Q: What are the target and the starting binder?

A: The target is an OmpR/PhoB-type domain-containing protein from an unclassified Leptolyngbya, possibly just one domain of it: MARQARSETLMLEDLFLKSGRSTIVDYQTMKDCVGIDLREKRYLMRSVKRRLWNLHQICVSPVQDKGYYIHG

The starting design is a 94-residue minibinder: QKEKVKEEIAKLKKNSGSDMKVLLDYEESKGKEYFDVYFQLPKTGAVLALSKDPEMSEEEEEEIERDAKEFIKSATPKEAKLVLEVYELLKKLQ

In silico complex, binder last:
């Protein structure tokens, strides 16, 4: 639901902010953070990516079978 | 299709003569393709993200359109043209 998506979006945003540029945040780390396998609920990553760019100018890209790379 | 989109965006940027930052992000999952293109104006630092996402709602598409229209108000003609061309490119993808 919208409230759950907003909460997880903010938690993931914070996770990526704390992880640092030029690192990979793996899917297990994201699942440990929000209790969701992001491969199954991709719409959450869409919101997270847009917030990271619009608010923090951070670009992230998926790494097959690993998670998301945070660009330097 | 990823490589063709990447080549088209590079061509559009080169032809525009703009030095505006343009980054393409691509993801493929379960046979679906997702494109995001990020822009940043060099003088103001203002940012924009355009997206082609097969699961995007009409409301999200309208929000992106509004954001794009607001972004180009402070852009030079070359920057605005590039943004609009990329927007149209993304809309034509299936």
């Amino acid at each position: 639901m919208a409230r759950q998506a907003r909460s997880e979006t903010l938690m993931l945003e914070d996770l990526f902010l704390k992880s640092g540029r030029s690192t990979i945040v793996d899917y297990q780390t994201m699942k440990d953070c929000v209790g969701i396998d992001l491969r199954e609920k991709r719409y959450l990553m869409r919101s997270v990516k847009r917030r990271l760019w619009n608010l923090h100018q951070i670009c992230v890209s998926p790494v097959q079978d690993k998670g998301y790379y945070i660009h330097g | 299709q990823k490589e063709k989109v990447k080549e088209e965006i590079a061509k559009l940027k080169k032809n525009s003569g703009s030095d505006m930052k343009v980054l393409l992000d691509y993801e493929e999952s379960k046979g679906k393709e997702y494109f995001d293109v990020y822009f940043q104006l060099p003088k103001t630092g203002a940012v924009l993200a355009l997206s082609k996402d097969p699961e995007m709602s009409e409301e999200e598409e309208e929000e992106i359109e509004r954001d794009a229209k607001e972004f180009i108000k402070s852009a030079t003609p070359k920057e605005a043209k590039l943004v609009l061309e990329v927007y149209e490119l993304l809309k034509k993808l299936q």

Q: What is the site like?

A: The target's helices present Arg42, Tyr43, Arg46, Lys49, Arg50, Trp53 and Asn54. Nearby are Ser61, Pro62 and Tyr68 on strands, and Arg3, Gln57 and Cys59 in loops. All structures and effects here come from prediction, with no experimental confirmation. The starting binder cannot be placed reliably on the target, so its contacts are unknown.

Q: The first candidate has Glu27→Lys in the binder's first strand. Is predicted binding increased, decreased or unchanged?

A: Decreased. The placement stays uncertain, though trading an acid for a base may suit this positively charged site poorly.

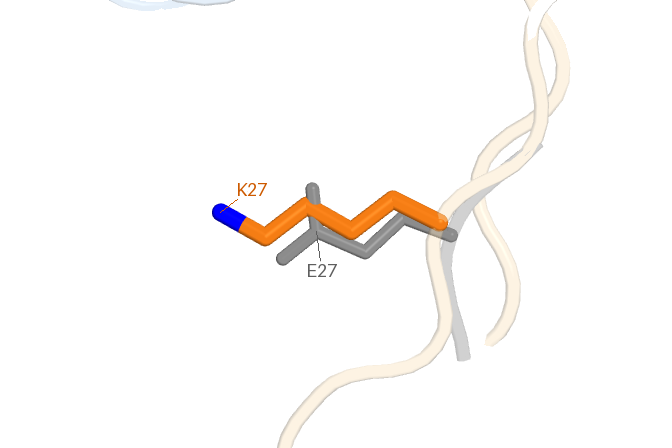
Glu27→Lys is overlaid on the new pose, old side chain gray and new orange, with no target residue (otherwise blue) close enough to draw. In every panel, a dashed line is a polar contact in that particular model; the text follows the consensus of the predictions, so the two can differ.

Q: How would binding shift with Glu27→Arg, Asp36→Gln and Leu50→Met, one in each strand?

A: It would likely weaken. Two acids disappear, but with no dependable pose, no single mutation can be blamed.

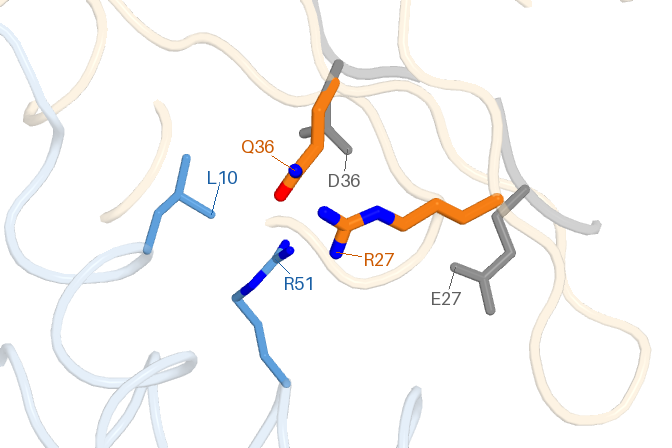
Glu27→Arg and Asp36→Gln are overlaid on the new pose with target Leu10 and Arg51.

Q: Judge Glu27→Arg alone: does binding drop?

A: Yes, it is predicted to drop. The pose remains unresolved, but both charge reversals here fare alike, suggesting the acid is useful.

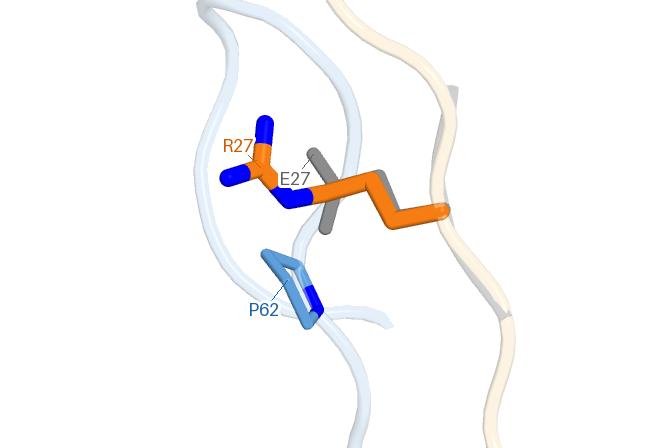
Glu27→Arg is overlaid on the new pose near target Pro62.

Q: Is binding enhanced by Tyr34→Phe in the second strand?

A: No, it is essentially unaltered in the model, and still without a settled pose. The hydroxyl seems to matter little, and the starting design stays.

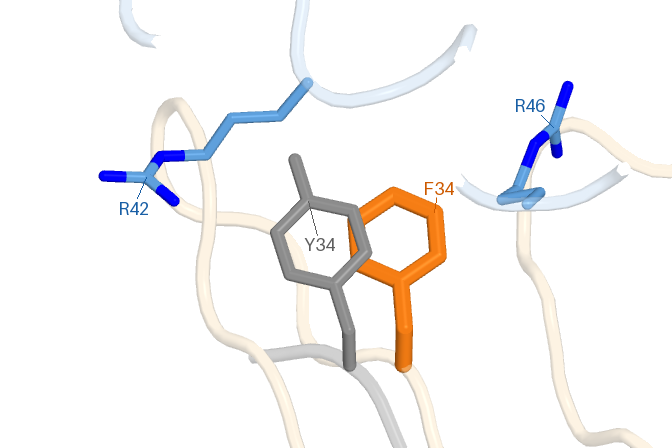
Tyr34→Phe appears with target Arg42 and Arg46.

Q: A colleague thinks Glu27→Tyr binds more poorly than the best design so far. Is that so?

A: The prediction agrees. No contacts can be trusted, but tyrosine is neutral, so losing the acid may hurt even without adding a positive charge.

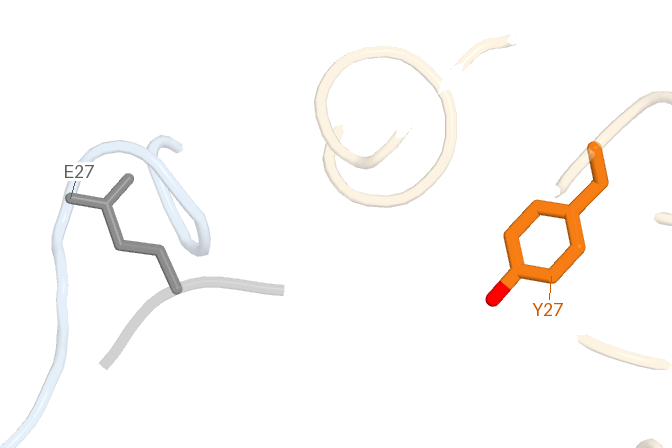
Glu27→Tyr is overlaid on the new pose, with no target residue close enough to draw.

Q: How would you classify Asp25→Tyr in the first strand, with Tyr38→Glu and Gln40→Asp in the second?

A: Predicted binding is decreased. The binder is still unplaced and the causes are inseparable, but extra net negative charge is evidently no guarantee.

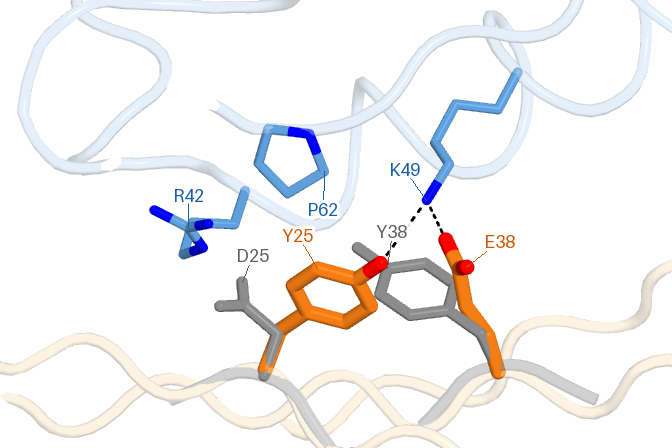
Asp25→Tyr and Tyr38→Glu are overlaid on the new pose with target Arg42, Lys49 and Pro62.

Q: What would Val47→Glu, in the third strand, do to binding?

A: It would likely weaken it. Valine favors strands more than glutamate does, but no reliable pose supports an explanation.

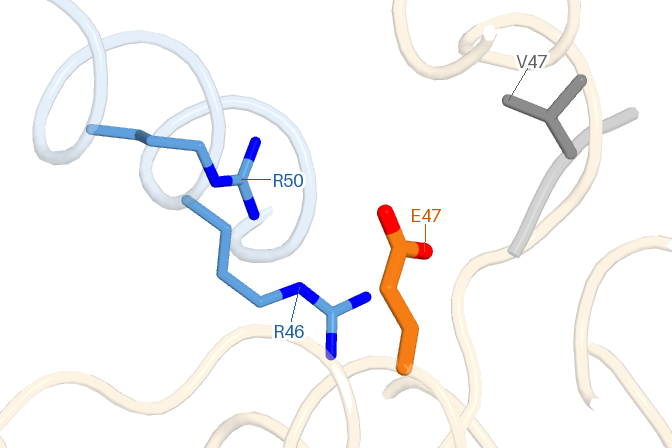
Val47→Glu is overlaid on the new pose with target Arg46 and Arg50.

Q: Does binding drop with Val47→Lys?

A: Yes, it drops in the model, with the placement again uncertain. Since both signs do worse, charge alone cannot explain this position.

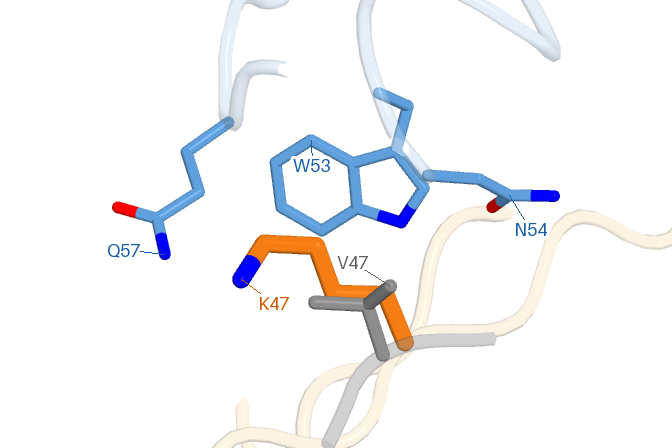
Val47→Lys appears with target Trp53, Asn54 and Gln57.

Q: Is binding enhanced by Glu27→Asp and Tyr34→His, plus Ser51→Lys in the third strand?

A: No, it is predicted to diminish. Position 27 stays acidic, but without a firm pose its shorter reach cannot be separated from the other mutations.

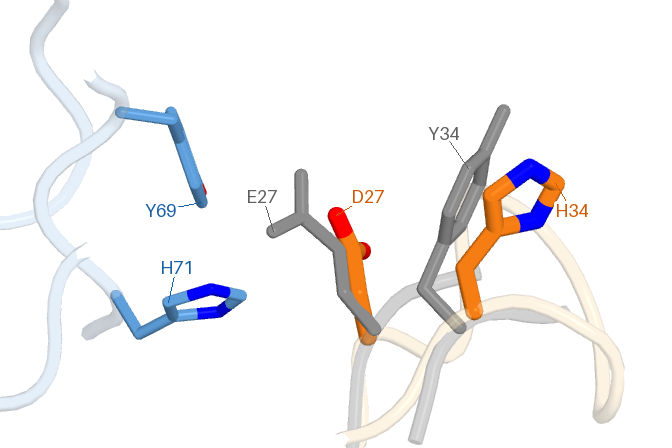
Glu27→Asp and Tyr34→His are overlaid on the new pose with target Tyr69 and His71.

Q: My colleague expects Glu27→Phe to bind more poorly. Do the predictions agree?

A: They do. Contacts remain unknown, but a second aromatic replacement doing worse reinforces the apparent preference for glutamate.

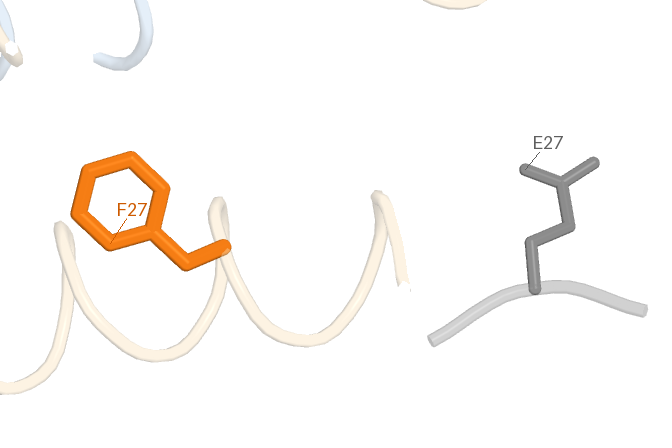
Glu27→Phe is overlaid on the new pose, with no target residue close enough to draw.

Q: With Tyr34→Asp, is binding increased, decreased or unchanged?

A: Decreased, as modelled, with no secure pose. Phenylalanine is tolerated here, so the ring may matter more than an added acid.

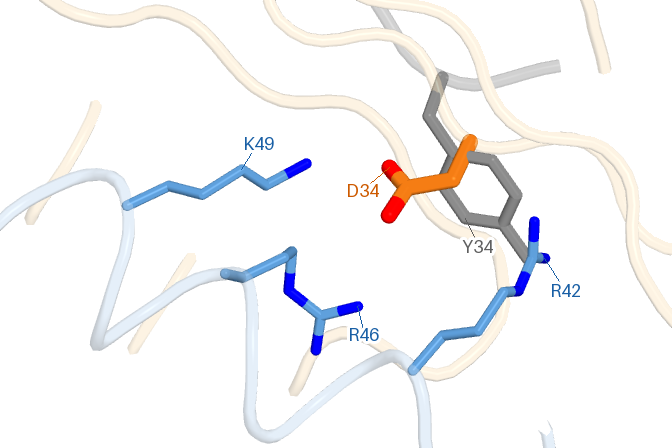
Tyr34→Asp appears with target Arg42, Arg46 and Lys49.

Q: How would binding shift with Val47→Ile, Glu55→Tyr in a loop and Asp67→Trp in the second helix?

A: It would probably not shift. Isoleucine resembles valine, though offsetting effects could be hidden. The binder remains unplaced, and none is kept.

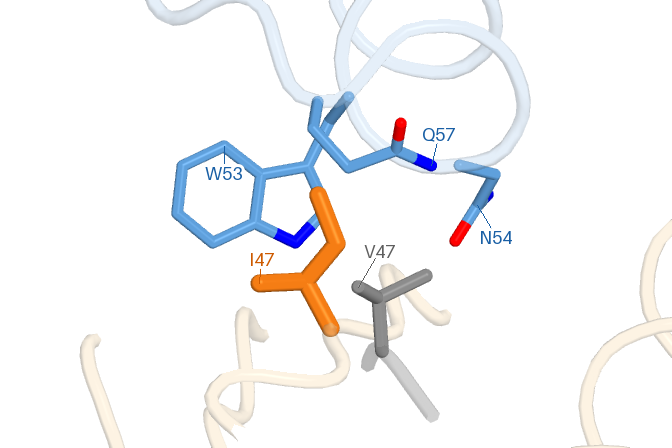
Val47→Ile appears with target Trp53, Asn54 and Gln57.

Q: Judge Leu48→Phe in the third strand: does binding drop?

A: No, predicted binding holds steady. Exchanging these hydrophobic side chains does not settle the pose, and the starting design remains the best so far.

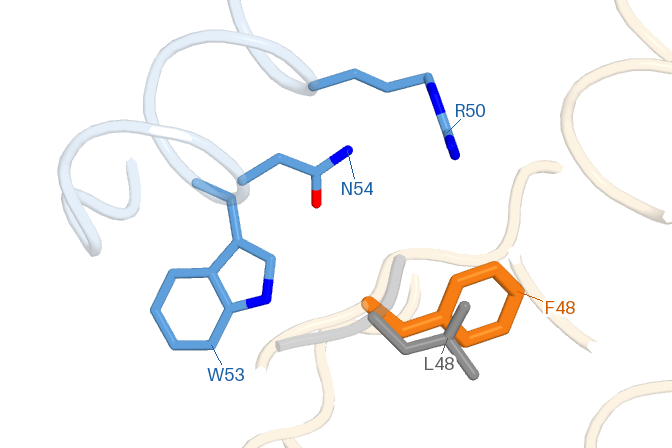
Leu48→Phe appears with target Arg50, Trp53 and Asn54.

Q: Is binding enhanced by Ser29→Asp in the first strand, where the serine has no known partner?

A: Yes, the prediction is enhanced, and the binder now has a credible pose. Asp29 rests against the target's Arg42, and attraction between their opposite charges may help fix the orientation. This becomes the best design so far.

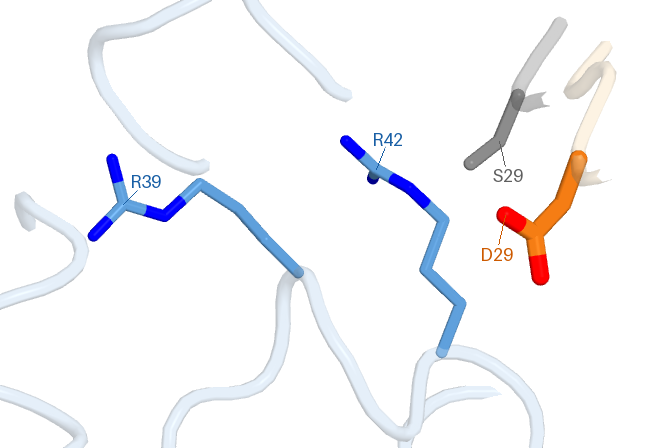
Ser29→Asp appears with target Arg39 and Arg42.

Q: The next candidate adds Lys30→Leu, Asp36→Phe and Leu48→Phe. Loop residue Lys30 grazes target Glu40, Asp36 brushes target Lys49, and Leu48 makes a backbone hydrogen bond to target Trp53. Is my colleague right to expect poorer binding?

A: Yes, by the prediction, and the pose becomes uncertain again. Leu48→Phe makes little difference in the starting design, so suspicion falls on removing two charges that face opposite ones, though neither is tested alone.

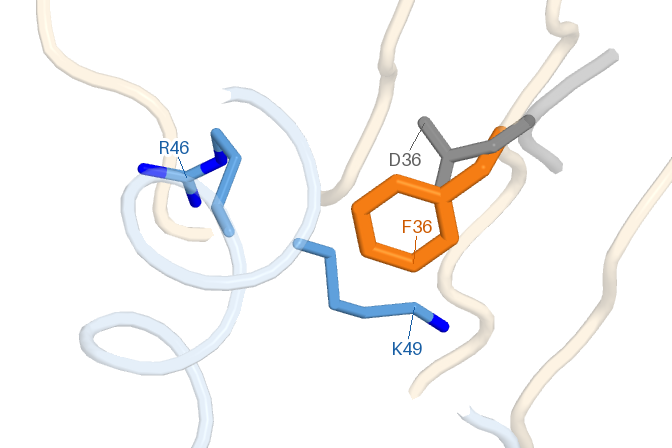
Asp36→Phe appears with target Arg46 and Lys49.

Q: Classify Phe39→Ile, Val47→Arg and Ser51→Gln together. On the target, second-strand Phe39 only skims Trp53, Val47 lies against Trp53, Asn54 and Gln57, and Ser51 hydrogen-bonds to Arg50.

A: Predicted binding is greatly increased, and all three are carried forward with Asp29. Ile39 makes a backbone hydrogen bond to the target's Trp53. Arg47 keeps valine's packing partners and adds hydrogen bonds to Gln57 and the backbone of Trp53 and Asn54. Gln51 retains the bond to Arg50, lies along Arg46 and Arg50, and reaches the Arg46 backbone.

Elsewhere, the binder's Ala49 settles against target Arg50 and gains a backbone hydrogen bond to Asn54, while Tyr34 moves from target Arg46 to Arg42. The binder's Asp25 loses its salt bridge to target Lys49, and Ile64 leaves target Arg50.

Longer polar side chains plausibly build a richer hydrogen-bond network. Arginine's branched tip can bridge several acceptors, which may distinguish it from lysine at 47, but no mutation can be credited alone.

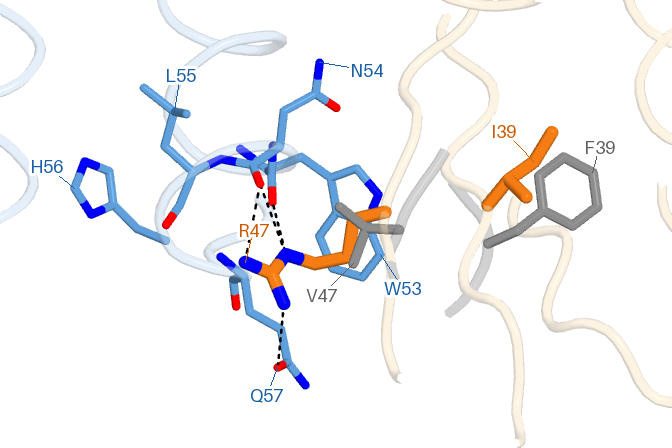
Val47→Arg and Phe39→Ile appear with target Trp53, Asn54, Leu55, His56 and Gln57.

Q: How would binding shift with Tyr26→Asp, Tyr38→Phe and Ala49→Val? First-strand Tyr26 just reaches target Pro62, Tyr38 sits against target Trp53 and Cys59, and third-strand Ala49 has those contacts with Arg50 and Asn54.

A: It would likely weaken sharply. Asp26 and Phe38 keep the old contacts, and the binder's Asp36 gains packing against target Lys49. Val49 still touches Arg50 but loses the backbone bond to Asn54. Its branching may prevent a close approach, though the other mutations could contribute.

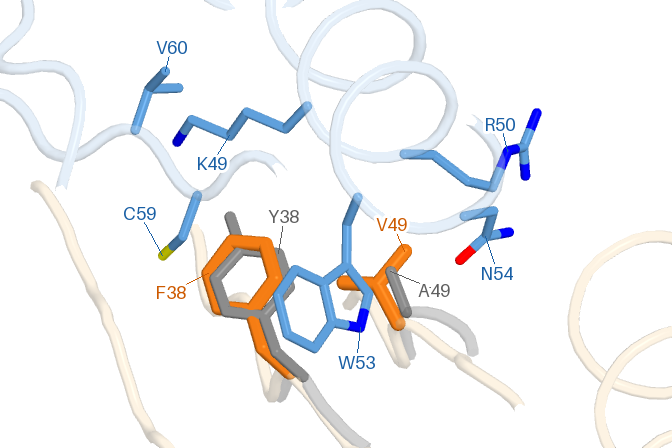
Tyr38→Phe and Ala49→Val appear with target Arg50, Trp53, Asn54 and Cys59.

Q: Judge Ala49→Tyr alone, replacing that same alanine beside target Arg50 and Asn54. Does binding drop?

A: Yes, it is predicted to drop steeply. The tyrosine keeps both contacts and adds packing against target Lys49. Binder Tyr38 gains a hydrogen bond to the target's Val60 backbone, and Asp67 a salt bridge to Arg50. However, Arg47 loses its hydrogen bond to Gln57, and Gln51 loses those to Arg46 and Arg50. Bulk at 49 probably disturbs the neighboring fit more than the new contacts repay.

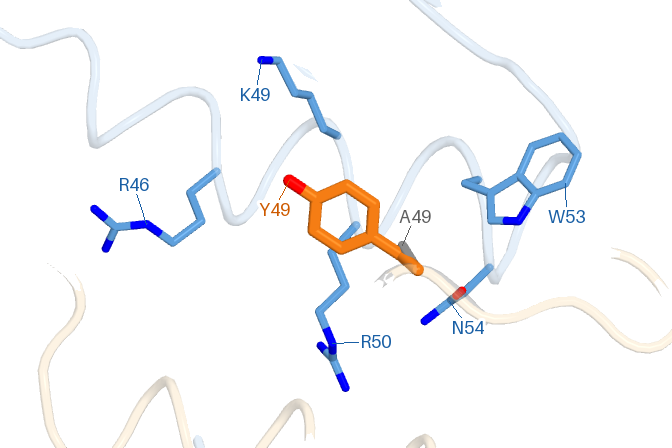
Ala49→Tyr appears with target Arg46, Lys49, Arg50, Trp53 and Asn54.

Q: Is binding enhanced by Tyr34→Arg with Tyr38→Phe and Ala49→Val? Tyr34 leans on target Arg42, and the other two start with the contacts already described.

A: No, modelled binding is greatly diminished. Arg34 puts a positive charge close to target Arg46, Val49 again loses the bond to Asn54, and binder Glu55 leaves target Tyr43. Phe38 keeps its packing. Repulsion may contribute, but both candidates carrying Phe38 and Val49 fall sharply, which points toward that pair.

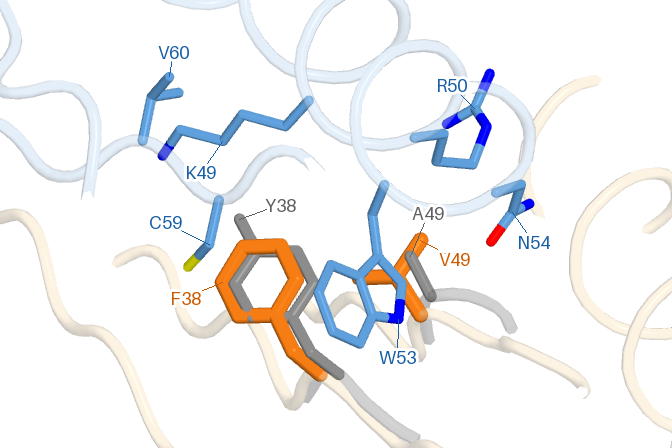
Tyr38→Phe and Ala49→Val appear with target Lys49, Arg50, Trp53, Asn54 and Cys59.

Q: Which design is best overall?

A: The one with Ser29→Asp, Phe39→Ile, Val47→Arg and Ser51→Gln, which has a confidently modelled interface and far better predicted binding than the start: QKEKVKEEIAKLKKNSGSDMKVLLDYEEDKGKEYFDVYIQLPKTGARLALQKDPEMSEEEEEEIERDAKEFIKSATPKEAKLVLEVYELLKKLQ

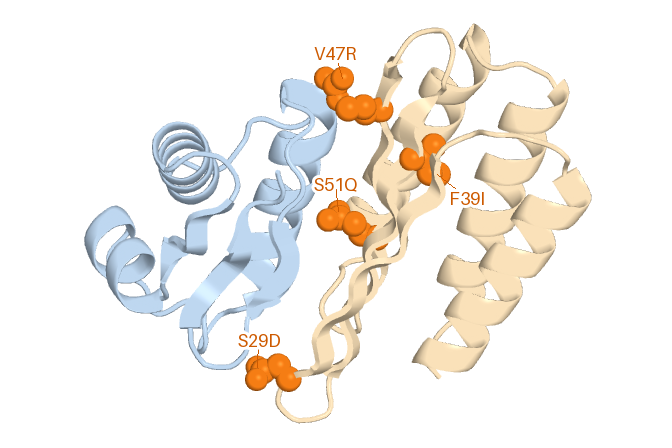
The final complex shows the target in pale blue and the binder in pale orange, with side chains that differ from the start as orange spheres.

Q: What does this target want from a binder?

A: The predictions favor well-placed acids facing its basic residues. Binder Glu27 forms salt bridges with target Arg42 and Lys49 and hydrogen-bonds to Tyr68, which may explain why every candidate replacing it does worse. Binder Asp29 pairs with Arg42, Asp36 with Lys49, Asp53 and Glu60 with Arg46, Glu59 with Arg3, and Glu63 with Arg3 and Arg50.

Around the target's Trp53 and Asn54, they favor a close fit, with backbone hydrogen bonds from binder positions 39, 48 and 49. A small alanine at 49 is flanked by long hydrogen-bonding side chains, Arg47 and Gln51. Aromatic rings at binder positions 34 and 38 rest on target Arg42 and Trp53, respectively.

They disfavor replacing Glu27, enlarging Ala49, trading the ring at 34 for a charge, and adding acids indiscriminately.